Side-chain changes in a minibinder against the S4 domain-containing protein YaaA

Target sequence, YaaA from Bacilli: MKNIVNIDAEFITLGQLLKHVNLISSGGMAKWFLSEYVVYVDNEKEDRRGRKLFPSTMIDIPGEGTFFIQSTKSDKEEAEQDNSESEA

Starting minibinder, 92 residues: SMSFKEVLEEILKEVEEIKKNPKEKNMKKHLEKIKELLEKKMSESEESSEDFRKAKTLGFFAKILLKLDEKTIAEGIDEFEKDVKKALKEEQ

This is the structural model for those sequences.
């Protein structure tokens, strides 16, 4: 079952994701969690809590679920933009 | 049965015992008790409740710490304590 994670920012980190989906109680717990639980980011094992997760990234945590990152911003205009930053 | 607040207060007492004697055998003894308290609270709580969710995440942390060596547990216990205190504040 796929779980949608909507973000307002350009990305969130893996540690922030784990906290957001209630698998850890704090960002500080993330390194301990990742030392014992396998996490896949776009089908690659990932054990760094600072791994940046951009929109369209899929995160699979066996036994806990599959998560899909979506941007609330990208539904509006980002697909056609060619300038440097989102608002610059 | 114990409320989640009372469980968290008991856990902090166990953490204090760990900090008093940070030897592997002592720390793991108290971590086992912490794990049991959280697992019992989970079994007494509805799976959709906040108490279940919080007990589950703290229980994961305790189980992880139980697998680590003496030196690493000592570092992890400080972070665990911080998480327990945060949860306790949310109960107030």
């Amino acid at each position: 079952m796929k779980n949608i994670v909507n973000i307002d920012a350009e990305f969130i980190t893996l540690g922030q994701l784990l906290k957001h989906v209630n698998l850890i109680s704090s960002g500080g717990m993330a390194k301990w969690f990742l030392s014992e639980y396998v996490v896949y980011v776009d089908n690659e094992k990932e054990d760094r809590r600072g791994r940046k997760l951009f929109p369209s990234t899929m995160i699979d945590i066996p036994g806990e679920g599959t998560f899909f990152i979506q941007s609330t911003k990208s539904d509006k205009e980002e697909a056609e933009q060619d300038n440097s930053e989102s608002e610059a | 049965s114990m409320s989640f607040k009372e469980v968290l207060e008991e856990i902090l007492k166990e953490v204090e015992e760990i900090k008093k004697n940070p030897k592997e055998k002592n720390m793991k003894k108290h971590l086992e008790k912490i794990k049991e308290l959280l697992e019992k609270k989970m079994s007494e709580s509805e799976e959709s409740s906040e108490d279940f969710r919080k007990a589950k995440t703290l229980g994961f942390f305790a189980k992880i710490l139980l697998k680590l060596d003496e030196k690493t547990i000592a570092e992890g216990i400080d972070e665990f304590e911080k998480d327990v205190k945060k949860a306790l504040k949310e109960e107030q």

The site on YaaA combined a loop, Asn22 to Ser26, with a helical surface bearing Gly28, Met29, Trp32, Phe33 and Glu36, flanked by Tyr37 and Glu64. The binder's third helix laid Phe60, Phe61 and Ile64 against the largely aromatic part of this surface, while its fourth helix faced target Ser25, Ser26, Gly28 and Trp32. All structures and binding outcomes described here were computed rather than measured.

Every mutation was made in the binder, and each variant was compared with its parent, the best design up to that point.

1. D83L replaced an aspartate in helix 4 that hydrogen-bonded to target Ser25 and Ser26. Predicted affinity fell, and the variant could not be placed reliably on the target. Leucine cannot accept side-chain hydrogen bonds, so the mutation probably removed a polar anchor to the loop.

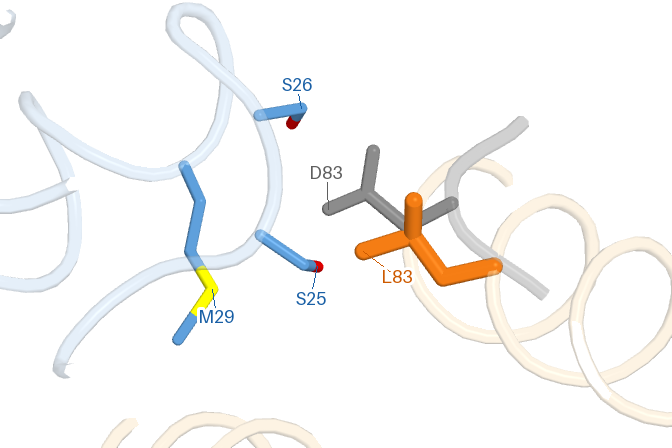
D83L beside target Ser25, Ser26 and Met29, with the old side chain in gray, the new one in orange and target residues in blue. Each close-up shows one of several predicted models, with close polar atoms joined by dashes; a bond that most other predictions lack is treated as absent in the text.

2. K56F put an aromatic ring in helix 3, in place of a lysine that formed a salt bridge with target Glu64. The result was a fall in predicted affinity. No dependable model of the complex emerged, but loss of the charge pair was a plausible cause.

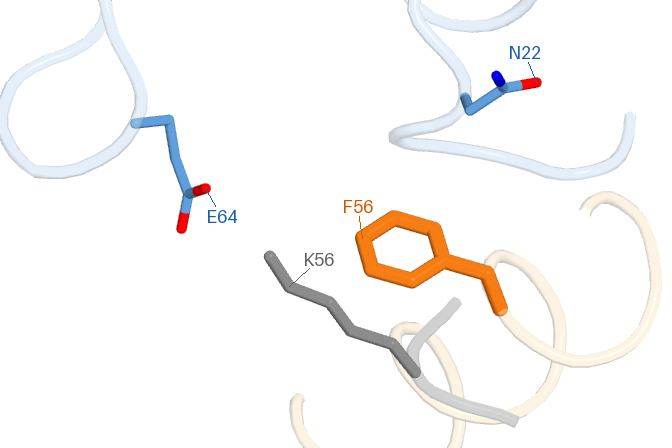
K56F with target Asn22 and Glu64.

3. E79S shortened a helix 4 glutamate that rested against target Gly28. Predicted affinity was about the same, and the parent was retained. The serine only grazed target Trp32, which suggested that the glutamate's contact had brought little net benefit.

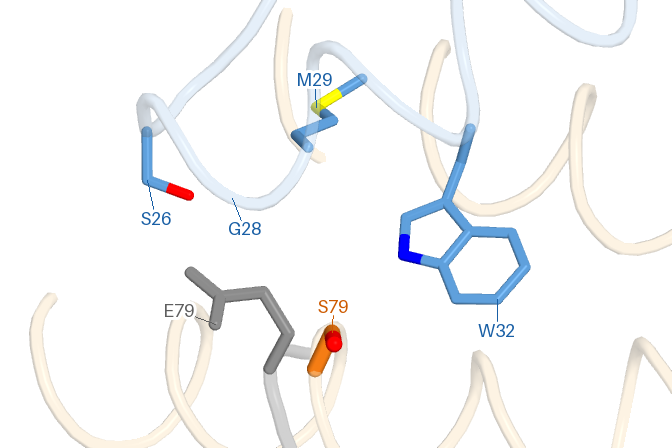
E79S near target Ser26, Gly28, Met29 and Trp32.

4. R53K exchanged one positive side chain for another in helix 3, where the arginine lay against target Asn22 and hydrogen-bonded to it. Predicted affinity held roughly steady, so the variant was not adopted. Lysine scarcely reached Asn22, implying that the hydrogen bond was dispensable.

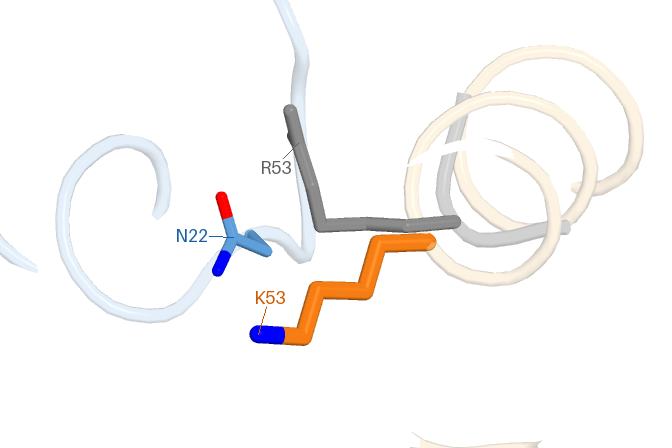
R53K beside target Asn22.

5. E75D removed one methylene from a helix 4 glutamate that contacted target Trp32. This left predicted affinity essentially unchanged, and the parent stayed. Aspartate kept the charge but only brushed the ring, so that contact probably mattered little.

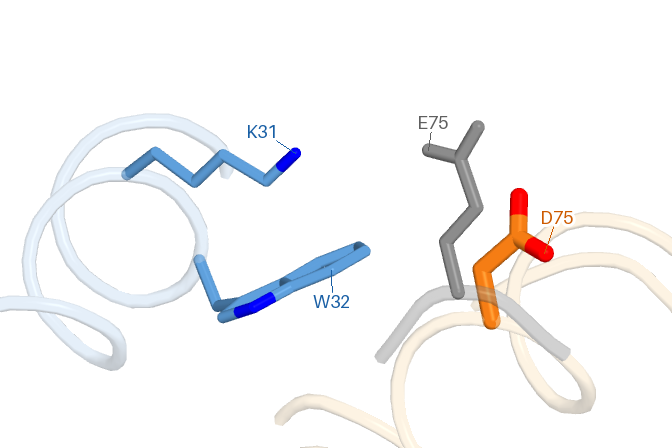
E75D with target Lys31 and Trp32.

6. E79Q swapped the glutamate lying against target Gly28 for its neutral amide counterpart. Predicted affinity rose, and this variant became the parent. Gln79 touched both Gly28 and Trp32 of the target, although binder Thr57 lost contact with target Leu23, and binder Thr72 with Trp32. An amide is generally cheaper to bury than a carboxylate, and glutamine may have combined that advantage with the reach that serine lacked.

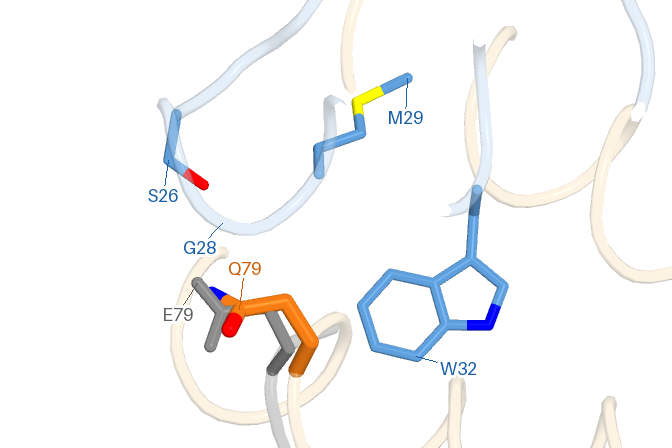
E79Q facing target Ser26, Gly28, Met29 and Trp32.

7. Q79M replaced that glutamine, seated on target Gly28 and Trp32, with a nonpolar side chain of similar length. Predicted affinity fell. Methionine kept both contacts, but among several shifts elsewhere, binder Asp83 lost its hydrogen bond to target Ser26, while binder Thr57 gained one to the backbone of target Asn22. A polar tip at position 79 may have better supported the bonding around Ser26.

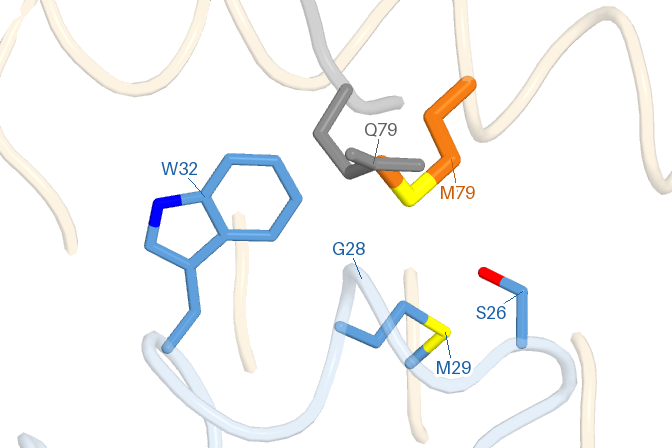
Q79M with target Ser26, Gly28, Met29 and Trp32.

8. F60M changed a helix 3 phenylalanine that, in this parent, touched target Leu23, Met29, Phe33 and Tyr37. Predicted affinity rose, and the mutation was carried forward with E79Q. Met60 retained only the Met29 and Tyr37 contacts, so more extensive packing did not explain the gain. Its flexible chain may have fitted the hydrophobic patch with less strain than a rigid ring.

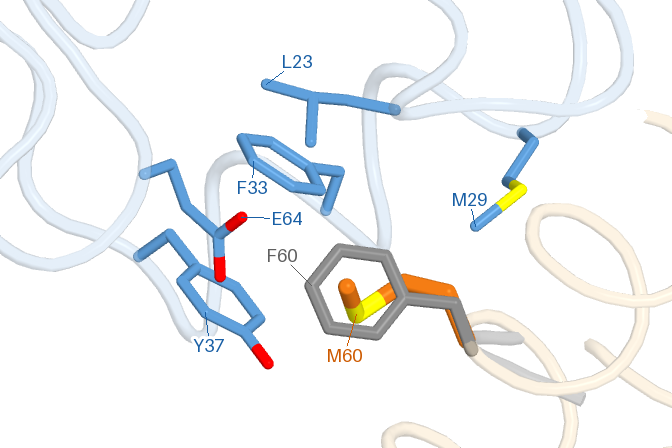
F60M among target Leu23, Met29, Phe33, Tyr37 and Glu64.

9. R53K and T57S were made together in helix 3, where Arg53 touched target Asn22 and Thr57 lay along the target loop from Asn22 to Ser25. The pair raised predicted affinity, and both passed into the new parent. Lys53 still met Asn22, and Ser57 kept the loop contacts except Leu23, while binder Met60 now reached target Leu23 and Phe33. Removing threonine's methyl group may have let the helix settle more snugly. R53K alone had been neutral in an earlier parent, but T57S was never tested alone, so the gain could be assigned only to the pair.

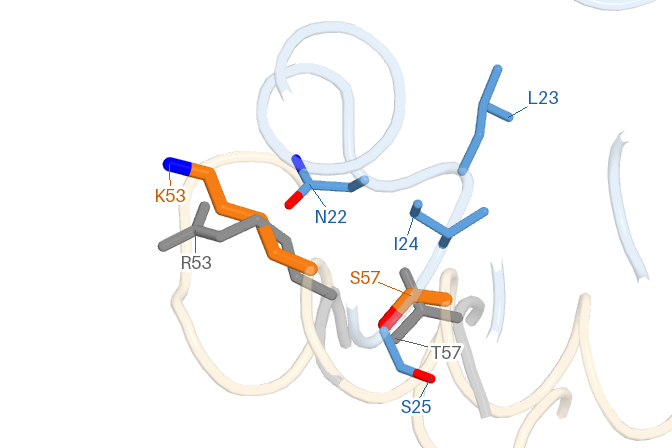
T57S and R53K along target Asn22, Leu23, Ile24 and Ser25.

10. G76A added a methyl group to a helix 4 glycine that was in marginal contact with target Trp32. Predicted affinity hardly moved, and the parent kept its glycine. Alanine did rest against the ring, but the added contact apparently brought no net advantage.

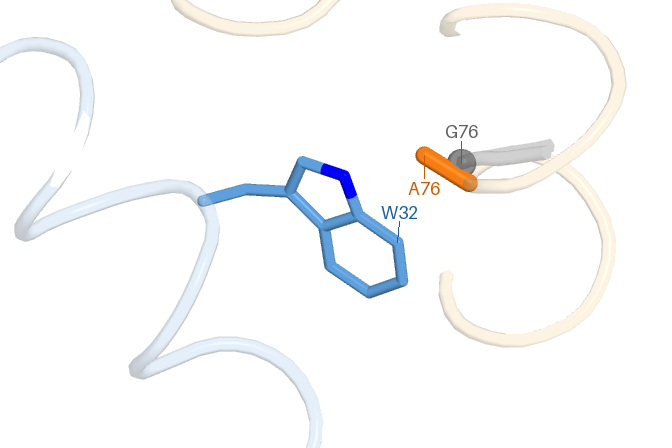
G76A beside target Trp32.

11. L68F and D83L together altered a binder loop leucine that touched target Glu36 and the aspartate bonded to target Ser25 and Ser26. Predicted affinity fell sharply, and the binding geometry became too uncertain to interpret. The earlier result for D83L made the lost hydrogen bonds a likely contributor, although the effect of L68F could not be separated out.

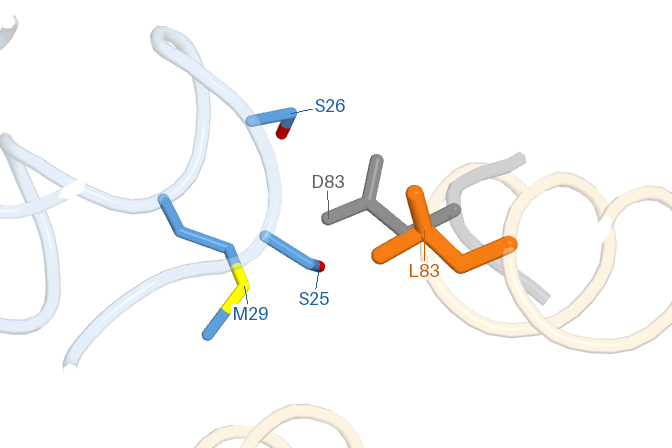
D83L with target Ser25, Ser26 and Met29.

12. K53Y introduced tyrosine where the lysine leaned on target Asn22. Predicted affinity dropped. Tyr53 maintained that contact, but binder Ser57 lost its own contact with Asn22. The bulky ring may have suited this edge of the loop less well than flexible lysine or arginine.

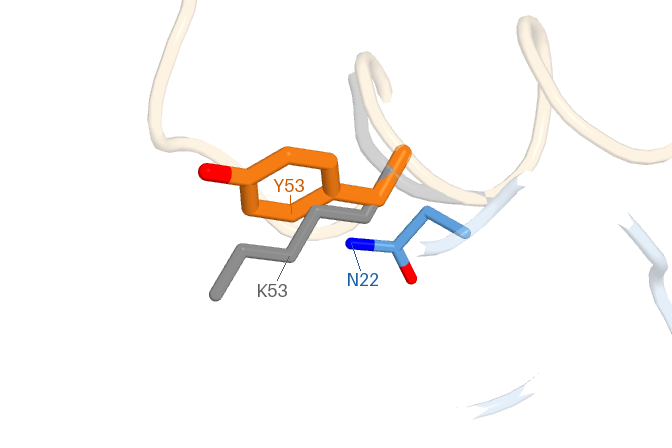
K53Y next to target Asn22.

13. G76L placed a large hydrophobic side chain at the glycine that skimmed target Trp32. Predicted affinity fell below the parent's. Leu76 packed against the ring and some contacts formed elsewhere, but binder Leu58, Met60 and Phe61 lost their respective contacts with target Ser25, Met29 and Trp32. Leucine seemed to gain its place at the expense of existing helix 3 packing.

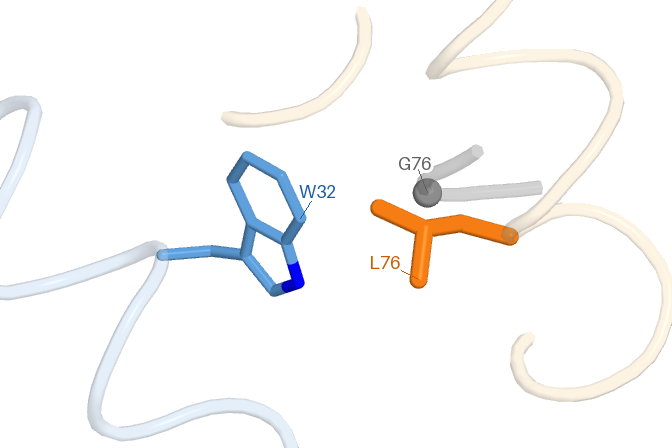
G76L with target Trp32.

14. Q79L replaced a glutamine that, in the current parent, hydrogen-bonded to target Ser26 as well as touching Gly28 and Trp32. The mutation lowered predicted affinity. Leucine preserved the packing but could not form the hydrogen bond. Together with the methionine result, this suggested that nonpolar contact alone was no substitute for the amide.

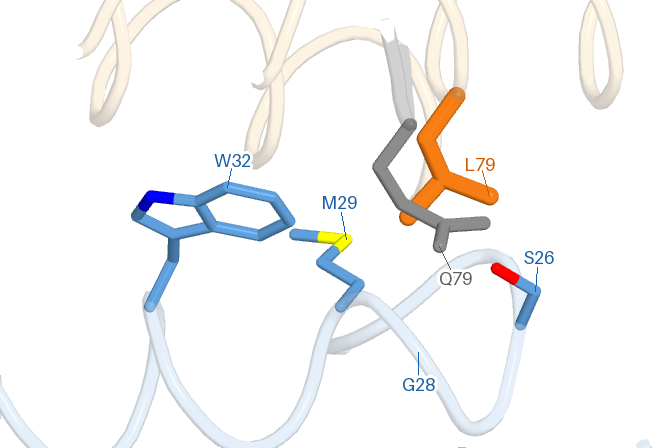
Q79L near target Ser26, Gly28, Met29 and Trp32.

15. G76S gave a small polar side chain to the glycine at the edge of target Trp32. Predicted affinity fell steeply. Ser76 made no consistent target contact, and binder Ser57, Leu58 and Phe61 lost their respective contacts with target Ile24, Ser25 and Trp32. Other contacts appeared, including a salt bridge from binder Lys56 to target Glu64. Size alone could not explain the result, since alanine was tolerated and leucine cost less. A hydroxyl without a partner may have unsettled the packing.

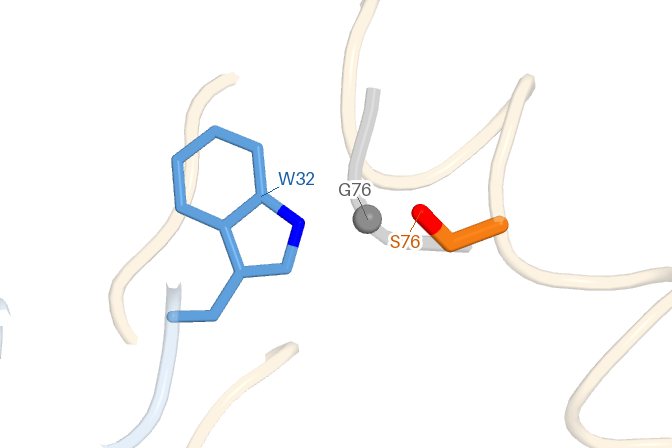
G76S next to target Trp32.

16. L58F enlarged a helix 3 leucine that lay against target Ser25. A fall in predicted affinity followed. Phe58 still touched Ser25, but neighboring binder Ser57 lost contact with target Asn22. As with K53Y, an aromatic ring may have disturbed the fit along the loop.

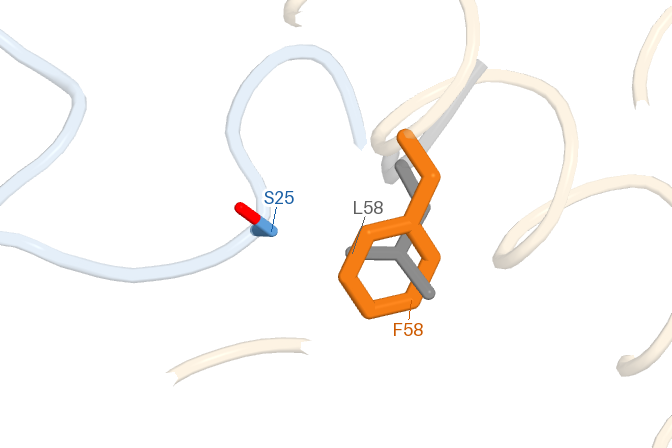
L58F beside target Ser25.

17. K67R and D83S changed a helix 3 lysine that lightly touched target Glu36 and Tyr37, along with the aspartate bonded to target Ser25 and Ser26. Predicted affinity fell by a wide margin, and no reliable bound arrangement was found. A short, neutral serine probably could not replace the carboxylate, though neither mutation was tested alone.

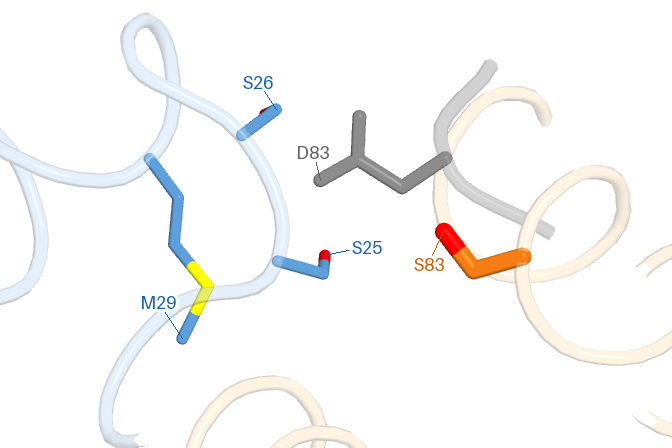
D83S near target Ser25, Ser26 and Met29.

The best design overall was variant 9, which carried R53K, T57S, F60M and E79Q. Its predicted affinity was far above that of the starting design, and its interface was modelled with confidence.

Final sequence: SMSFKEVLEEILKEVEEIKKNPKEKNMKKHLEKIKELLEKKMSESEESSEDFKKAKSLGMFAKILLKLDEKTIAEGIDQFEKDVKKALKEEQ

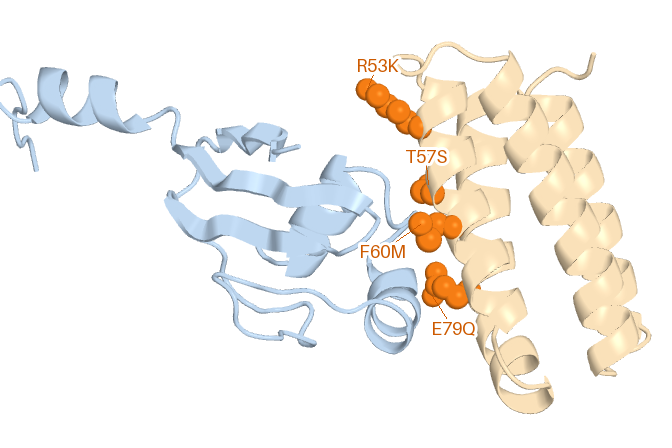
The final complex, with the target in pale blue, the binder in pale orange and the side chains that differ from the start as orange spheres.

Against this site, the predictions favored a polar anchor beside a closely fitted hydrophobic patch. The anchor was binder Asp83, bonded to target Ser25 and Ser26, together with a neutral amide at binder position 79 that reached target Ser26, Gly28 and Trp32. Binder Met60, Phe61 and Ile64 covered the patch formed by target Leu23, Met29, Trp32, Phe33 and Tyr37. Methionine was preferred to phenylalanine at position 60, while positions 61 and 64 were never varied. Along the target loop, the favored combination was a flexible Lys53 and a small Ser57 on the binder.

The predictions argued against replacing binder Asp83, placing aromatic rings at binder positions 53, 56 or 58, or making position 79 nonpolar. At binder position 76, beside target Trp32, they favored glycine or alanine over leucine and especially over serine.